A phenylalanine wedged between cysteines in a loop is the most distinctive residue of this site. It belongs to a recombinase zinc beta ribbon domain-containing protein from Micromonospora, and the binder set against it was a nanobody of 118 residues. All the structures here are computer models of the pair, and every binding outcome is a prediction drawn from them, with nothing measured.

Target sequence: MNEDDTGLWLLTDLARCTTCEQYLQPYAAAPCRRFYVCFCHEGLYDAQHLEALVVGFAAAYDRRTATTRPLITYQRWQESTRADLRQHLIRLVEQALVHGPESVELRWTHSGTSVLANQG

Starting nanobody: QVQLQESGGGLVQPGGSLRLSCIASGRTDDIVAMGWFRQVPGKERTFVSGILLNNDKPYYVNSVKGRFTISRDRAKNTVYLQMNSLKPEDTAVYYCAAIVLDTGRAYWGQGTQVTVSS

Predicted structure:
């Protein structure tokens, strides 16, 4: 299996560790192993796993805030290229606060796909 | 599997300088990042500076930018924190941390006291 858009990291400048308050940094190790790194006690986050958590929460949010126009469906989120996923995330997510390997909290932008959510 | 030894702390006047050192030993080939945290009694440990070992890219908390410089000596498995223009609010115990690929966890040193007092 190869990685589409090699070198494209979905969570750069989005994911922050809640312990050290620094953005997680991409780290490519040995063939096909990718991590997000912070400088504190939780250290290394498997990139595929963390990306899947963030994408899943963002897709759920996008689905809940859709009102009158087509939005990115869950199916499209899963079928998007990595570049498209990155654009979707940047549009919807201001920050992804990482509390641990299985625990993320998303802070949403006011400029996401639903103006009604901001006014709601 | 990784041991860290800090040194270089001490008492210094405001405006002074100190250089902290952190020597890593043991299974050092798996270290992906090293950095410095500091702790004031009664408060949580907070990030000061870090460096990724694959590209030596340095990172700093805003309050120390321009005053502190992190660097490393690859041959000695040592990371340095040059602290210039020290202020009383820099007073803390400084801890070295290393993030290890094998375990995915940080290893910590014992800490070294830095005191900035007029």
């Amino acid at each position: 299996m190869n990685e589409d858009d090699t070198g494209l990291w979905l969570l750069t400048d989005l994911a922050r560790c809640t312990t050290c308050e620094q953005y997680l940094q991409p780290y490519a190790a040995a063939p096909c192993r990718r991590f997000y790194v912070c400088f504190c006690h939780e250290g290394l986050y498997d990139a595929q796993h963390l990306e899947a958590l963030v994408v899943g929460f963002a897709a759920a949010y996008d689905r809940r805030t859709a009102t009158t126009r087509p939005l990115i469906t869950y199916q499209r989120w899963q079928e998007s290229t990595r570049a498209d996923l990155r654009q979707h995330l940047i549009r919807l997510v201001e920050q992804a606060l990482v509390h641990g390997p299985e625990s993320v909290e998303l802070r949403w932008t006011h400029s996401g796909t639903s103006v009604l959510a901001n006014q709601g | 599997q990784v041991q860290l030894q800090e040194s270089g702390g001490g008492l210094v006047q405001p405006g002074g300088s100190l250089r902290l050192s952190c020597i890593a030993s043991g299974r050092t080939d798996d270290i992906v990042a090293m950095g410095w945290f500091r702790q004031v009694p009664g408060k949580e440990r907070t990030f000061v500076s870090g460096i990724l070992l694959n590209n030596d890219k340095p990172y700093y908390v805003n309050s120390v930018k321009g005053r502190f410089t992190i660097s490393r000596d690859r041959a000695k498995n040592t990371v340095y924190l040059q602290m210039n223009s020290l202020k009383p609010e820099d007073t803390a115990v400084y801890y070295c941390a290393a993030i290890v690929l094998d375990t995915g966890r940080a290893y910590w040193g014992q800490g070294t006291q830095v005191t900035v007092s007029s």

Residues are numbered sequentially along each chain, without an antibody numbering scheme. In the starting model, that phenylalanine, the target's F39, was surrounded by the binder's A33, F37, F47, L52, Y59 and I99. The target's C40, H41 and G43 followed it in the loop, while nearby strands supplied Q25, Y27, F35 and L44. Each trial was built on the best design so far, the current lead, and compared with it.

## Trial 1: G35→S

The G35→S variant of the binder gained predicted affinity. Glycine at this CDR1 position had made no steady contact with the target. Serine rested against the target's F39 and formed a hydrogen bond to its backbone, while the binder's L52 picked up a contact with the target's V37.

A serine hydroxyl can satisfy a backbone polar group while taking up very little room, which probably suited this spot. The variant became the current lead.

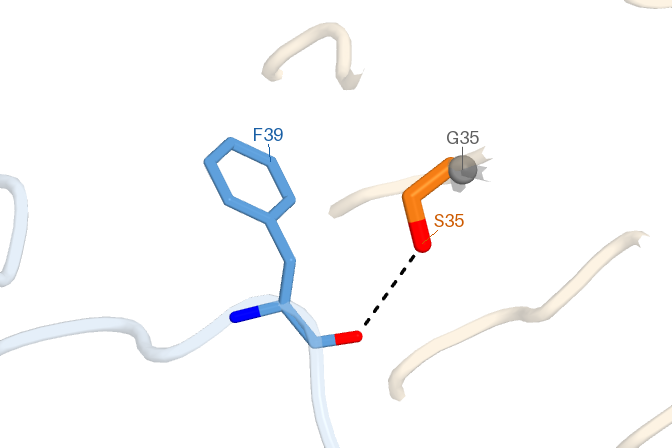
G35→S beside the target's F39, with the old residue in gray, the new one in orange and the target in blue. Each close-up shows one of several predicted models, with close polar atoms joined by dashes; a bond that most other predictions lack is treated as absent in the text.

## Trial 2: Y59→A

With Y59→A in place, predicted binding stayed about level. The CDR2 tyrosine had hydrogen-bonded to the target's Q25 and leaned on both Q25 and F39. Alanine kept only the F39 contact, but the binder's K57 formed its own hydrogen bond to Q25. Either the tyrosine contributed little or the lysine made up for it. The lead kept Y59.

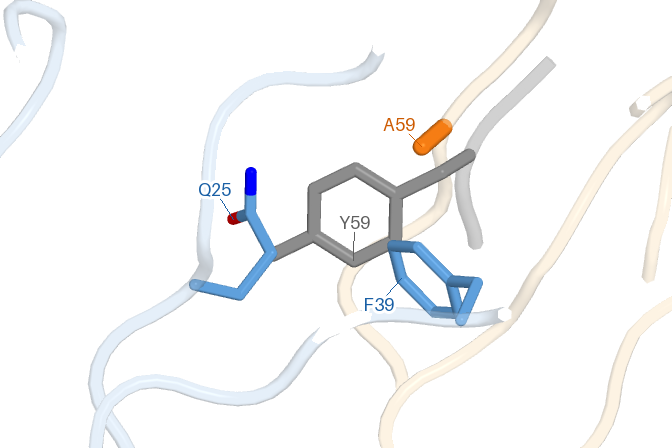
Y59→A with the target's Q25 and F39.

## Trial 3: A106→L

For A106→L, the predicted call was little effect on binding. In the current lead, this CDR3 alanine only grazed the target's C40 and H41. Leucine settled against both, but the binder's L101 lost contact with the target's L44. The gain in one place may have been canceled by the loss in another, and the change was set aside.

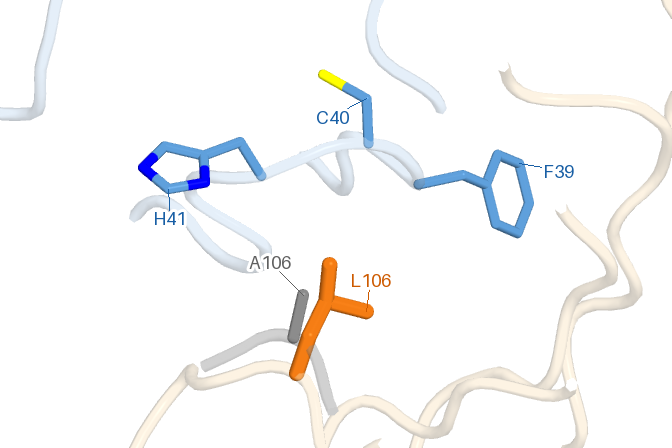
A106→L near the target's F39, C40 and H41.

## Trial 4: L52→Q

The binder bearing L52→Q was predicted to hold the target less well than the current lead. Leucine in CDR2 had covered the target's V37 and F39. Glutamine gave up those contacts for a hydrogen bond to the backbone of the target's P26, and the binder's I99 also came away from F39.

The new polar bond apparently could not repay the loss of hydrophobic cover around the aromatic ring. L52 stayed.

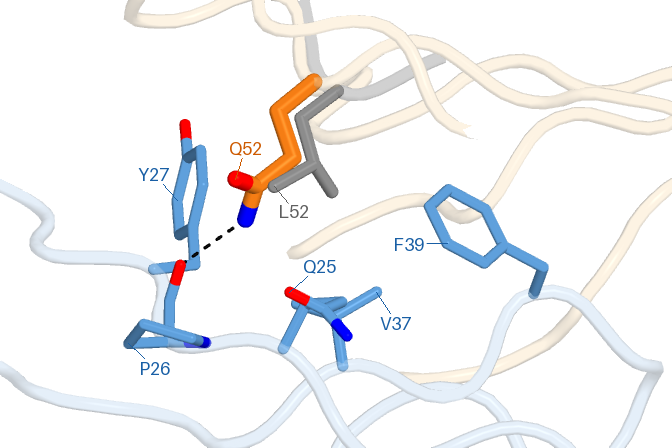
L52→Q among the target's Q25, P26, Y27, V37 and F39.

## Trial 5: V32→P

The V32→P variant kept roughly the same predicted affinity. Valine in CDR1 had touched the target's Y27 and L44, whereas proline reached only Y27. This suggested that the loop could accept a more rigid residue and spare that L44 contact. The lead retained valine.

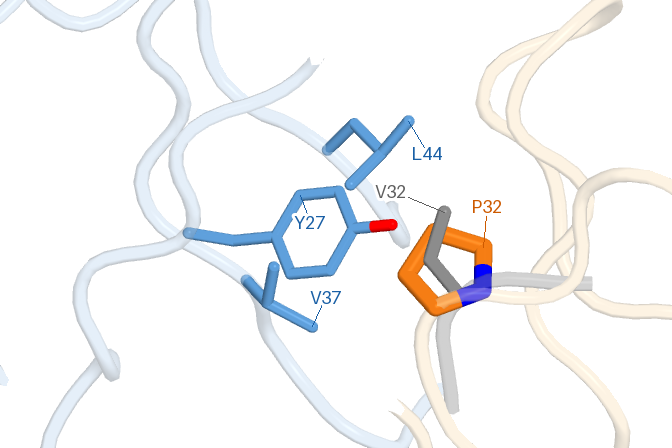
V32→P with the target's Y27, V37 and L44.

## Trial 6: Y59→F

With Y59→F, modeled binding held about steady. Removing the hydroxyl removed the hydrogen bond to the target's Q25, while the ring still lay against Q25 and F39. Taken with the alanine result, this implied that neither the hydroxyl nor the ring was essential. The change was not kept.

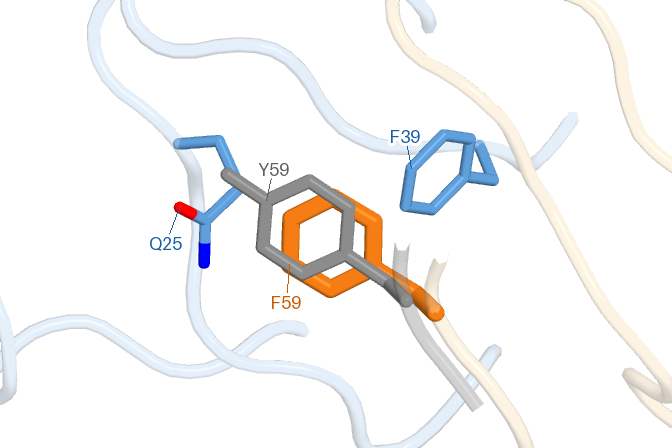
Y59→F next to the target's Q25 and F39.

## Trial 7: S35→V

The prediction for S35→V was a large drop in binding. Serine had touched the target's F39 and hydrogen-bonded to its backbone. The valine variant could not be placed reliably on the target, so there were no new contacts to inspect.

Valine has no hydroxyl and branches close to the backbone. It may have both crowded the spot and left a polar group without a partner. Serine remained.

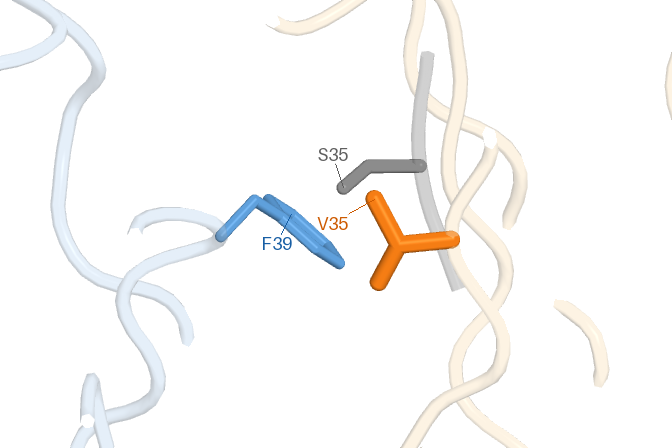
S35→V and the target's F39.

## Trial 8: G104→K

A binder carrying G104→K was expected to bind about as well as the current lead. The CDR3 glycine had only brushed the target's stretch from H41 to L44. Lysine laid its long side chain against the target's F35 and L44, but brought its positive charge close to the target's R33. Repulsion may have offset the added contact, and the lead kept glycine.

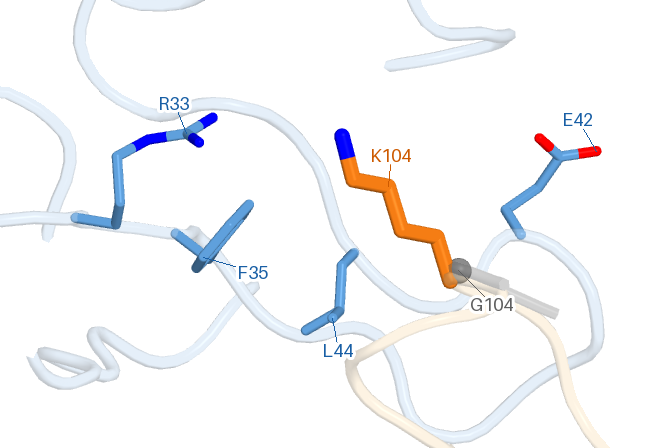
G104→K with the target's R33, F35, E42 and L44.

## Trial 9: A97→F

The A97→F variant lost predicted affinity. This alanine at the base of CDR3 had no lasting contact with the target, and with phenylalanine the modeling gave no trustworthy arrangement of the complex. A large ring may not have fitted there, though no contacts were available to confirm that. The change was dropped.

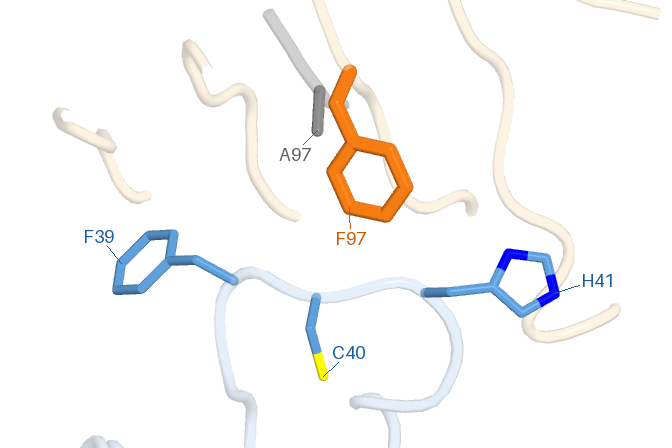
A97→F shown with the target's F39, C40 and H41.

## Trial 10: A33→L

With A33→L in place, predicted binding fell. The CDR1 alanine had sat against the target's F39, and leucine reached both F39 and H41. Around it, the contacts shifted. The binder's S35 gained a hydrogen bond to the target's H41, K57 gained one to Q25, and Y59 met Q22. However, the binder's S35 and F37 stopped packing against F39, and F47 left the target's Q22.

The larger side chain seemed to disturb the seating of F39, at a cost the new contacts did not cover. Alanine stayed.

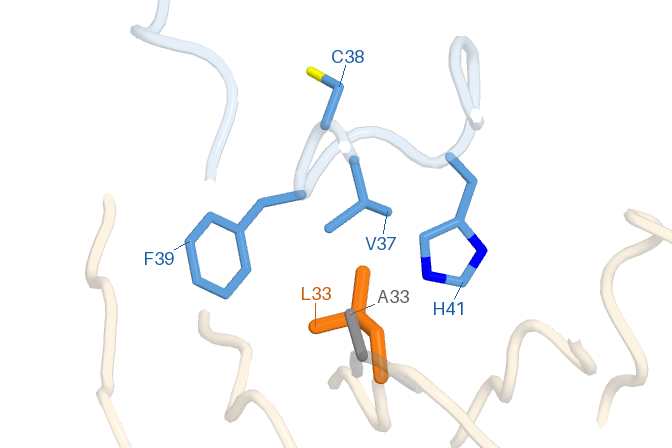
A33→L near the target's V37, C38, F39 and H41.

## Trial 11: V32→P and L101→I

For V32→P together with L101→I, the predicted call was weaker binding. Proline again kept the target's Y27 and lost L44. In CDR3, leucine had touched the target's A29, F35 and L44, while isoleucine kept F35 and L44 and exchanged A29 for Y27.

Since V32→P alone had been roughly neutral, suspicion fell on the isoleucine or on the combination. Neither change was carried forward.

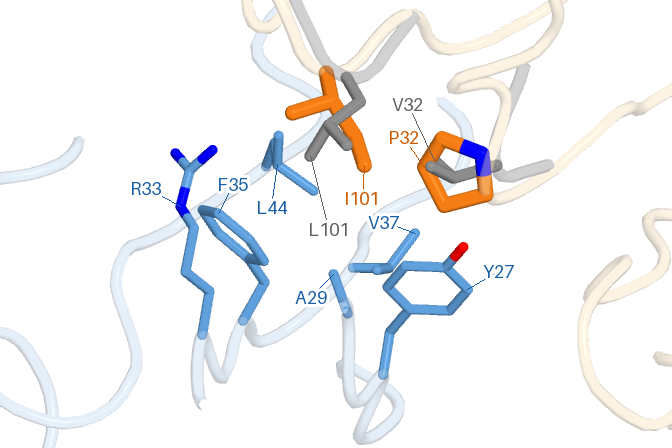
L101→I and V32→P with the target's Y27, A29, R33, F35, V37 and L44.

## Trial 12: L101→V

The binder bearing L101→V was predicted to stick less well than the current lead. Valine still met the target's F35 and L44 but fell short of A29. Like isoleucine, it branches right next to the backbone, so leucine's reach and shape probably suited this hydrophobic patch better. L101 was retained.

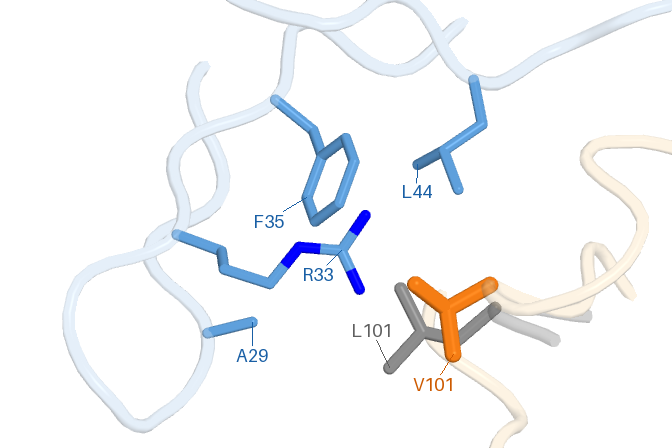
L101→V beside the target's A29, R33, F35 and L44.

## Trial 13: Y59→P and V100→F

The variant with Y59→P and V100→F gained predicted affinity. Proline gave up the tyrosine's hydrogen bond to the target's Q25 and its packing with Q25 and F39, making no steady contact in return. In CDR3, phenylalanine only skimmed the target's L44, as valine had, and the binder's L101 lost its contact with L44.

These contacts did not explain the gain. A shift in loop shape or binding angle was possible, but neither change was tested alone, so neither could take the credit. Both went into the new lead.

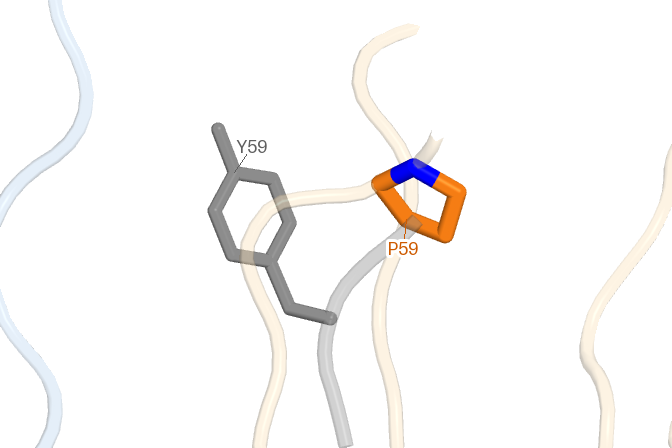
Y59→P, with the old binder laid onto the new pose and no target residue close enough to be drawn.

## Trial 14: G104→L

With G104→L in place, predicted binding fell sharply. In the current lead, the backbone of G104 was hydrogen-bonded to the backbone of the target's G43 and L44. The leucine variant yielded no dependable model of the complex.

Lysine had been tolerated here, but in an earlier lead where this position only brushed the target. Once the backbones had paired, there may have been no room for a bulky side chain. Glycine stayed.

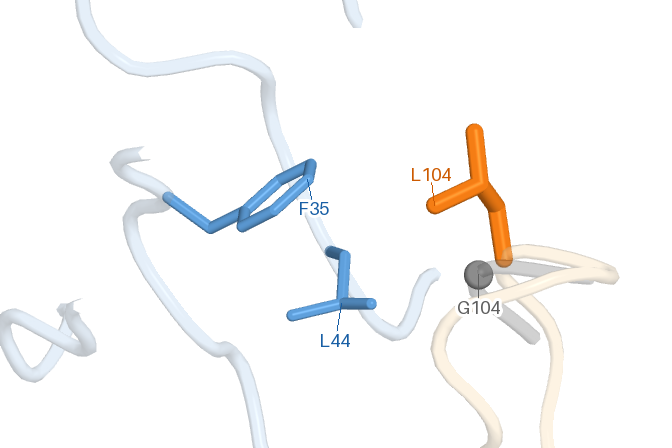
G104→L with the target's F35 and L44.

## Trial 15: D30→Q

The prediction for D30→Q was essentially unchanged binding. Neither aspartate nor glutamine at this CDR1 position held a steady contact with the target, so the negative charge appeared to matter little. The binder's G104 lost its backbone hydrogen bond to the target's G43 without evident cost. The lead kept D30.

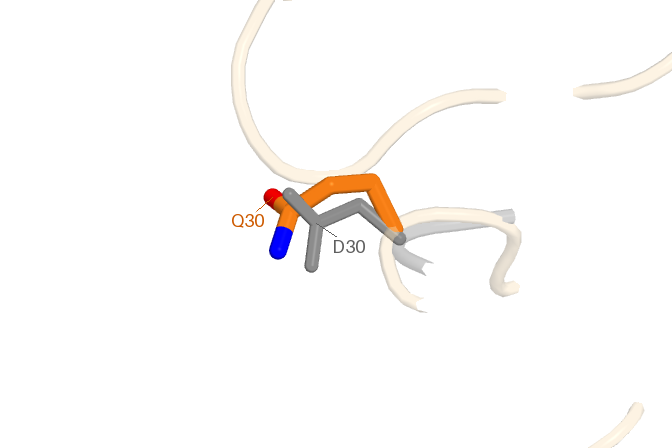
D30→Q, with no target residue near enough to be drawn.

## Trial 16: N54→S and L101→S

The binder bearing N54→S and L101→S was predicted to bind far worse than the current lead. At CDR2 position 54, serine touched the target's Y27 just as asparagine had. At 101, leucine's contact with the target's F35 gave way to a faint brush with L44. Elsewhere, the binder's F47 gained a contact with the target's C20 and A106 with H41, while G104 lost its backbone bond to G43.

Uncovering F35 was a plausible cause, in line with the other replacements of L101, but N54→S could have contributed. Both changes were discarded.

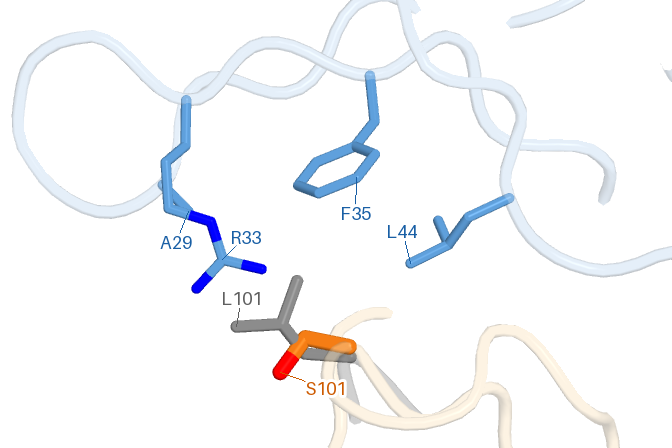
L101→S near the target's A29, R33, F35 and L44.

## Trial 17: A106→G

The A106→G variant gained predicted affinity. Alanine had made only glancing contact with the target's C40 and H41. Glycine formed a backbone-to-backbone hydrogen bond with H41, a link present in the starting model but absent from the current lead. The binder's framework residue W108 also came to rest on the target's C40, although G104 lost its bond to G43.

Leucine had added side-chain contact here without a predicted gain, so the benefit probably came from letting the backbone approach more closely. This variant became the lead.

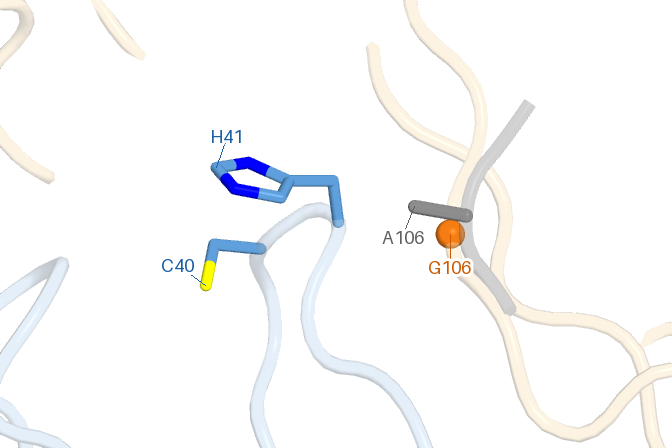
A106→G beside the target's C40 and H41.

## Trial 18: S35→G

With S35→G in place, predicted binding dropped steeply. Returning to glycine removed both the hydrogen bond to the backbone of the target's F39 and the packing against that residue. The binder's W108 also lost contact with the target's H41. The serine evidently still mattered after the other changes, and it was kept.

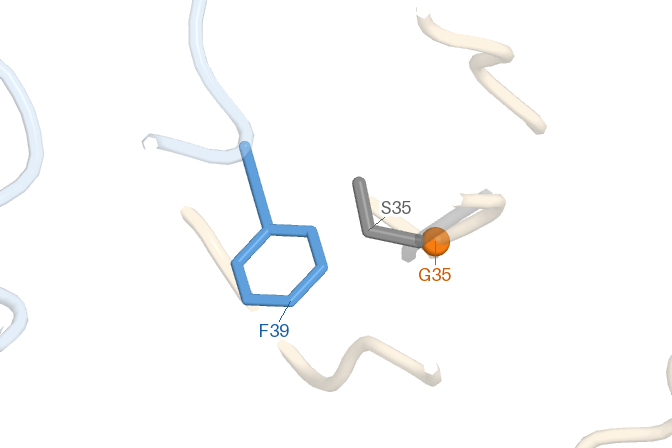
S35→G next to the target's F39.

## The resulting design

The best design overall was the lead from trial 17, carrying G35→S, Y59→P, V100→F and A106→G. It was predicted to bind far better than the starting nanobody, although its modeled interface was only moderately confident.

Final nanobody: QVQLQESGGGLVQPGGSLRLSCIASGRTDDIVAMSWFRQVPGKERTFVSGILLNNDKPPYVNSVKGRFTISRDRAKNTVYLQMNSLKPEDTAVYYCAAIFLDTGRGYWGQGTQVTVSS

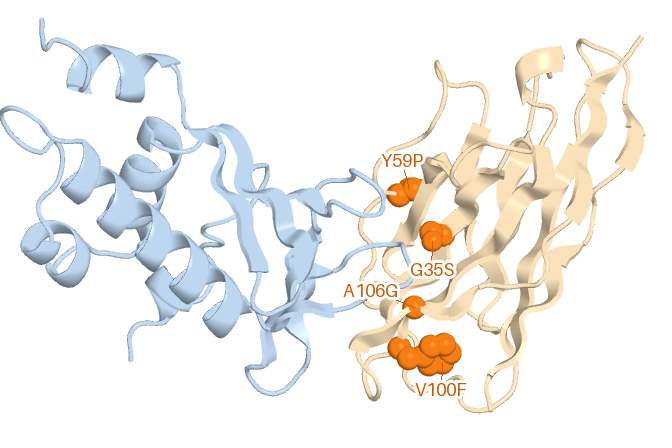
The whole final complex, with the target in pale blue, the binder in pale orange and the side chains that differ from the start as orange spheres.

## What this target wants

The predictions favored a snug pocket around the target's F39, lined in the final model by the binder's A33, S35, F37, F47, L52, Y60 and I99. Position 35 did best with serine, small and able to hydrogen-bond to the target's backbone. Position 33 favored a small side chain and position 52 a hydrophobic one. The aromatic framework residues and I99 were never varied, so their role rested on contacts alone.

Along CDR3, the predictions favored leucine at 101 against the target's F35, and glycines at 104 and 106 pairing with the backbone of the target's L44 and H41, with the binder's W108 alongside. Positions 30, 32 and 59 were more forgiving, and P59 and F100 were supported only as a pair.

The changes to avoid, on these predictions, were glycine or valine at 35, extra bulk at 33 or 97, a polar replacement at 52, a shorter or differently branched residue at 101, and a bulky side chain at 104 once its backbone had paired with the target.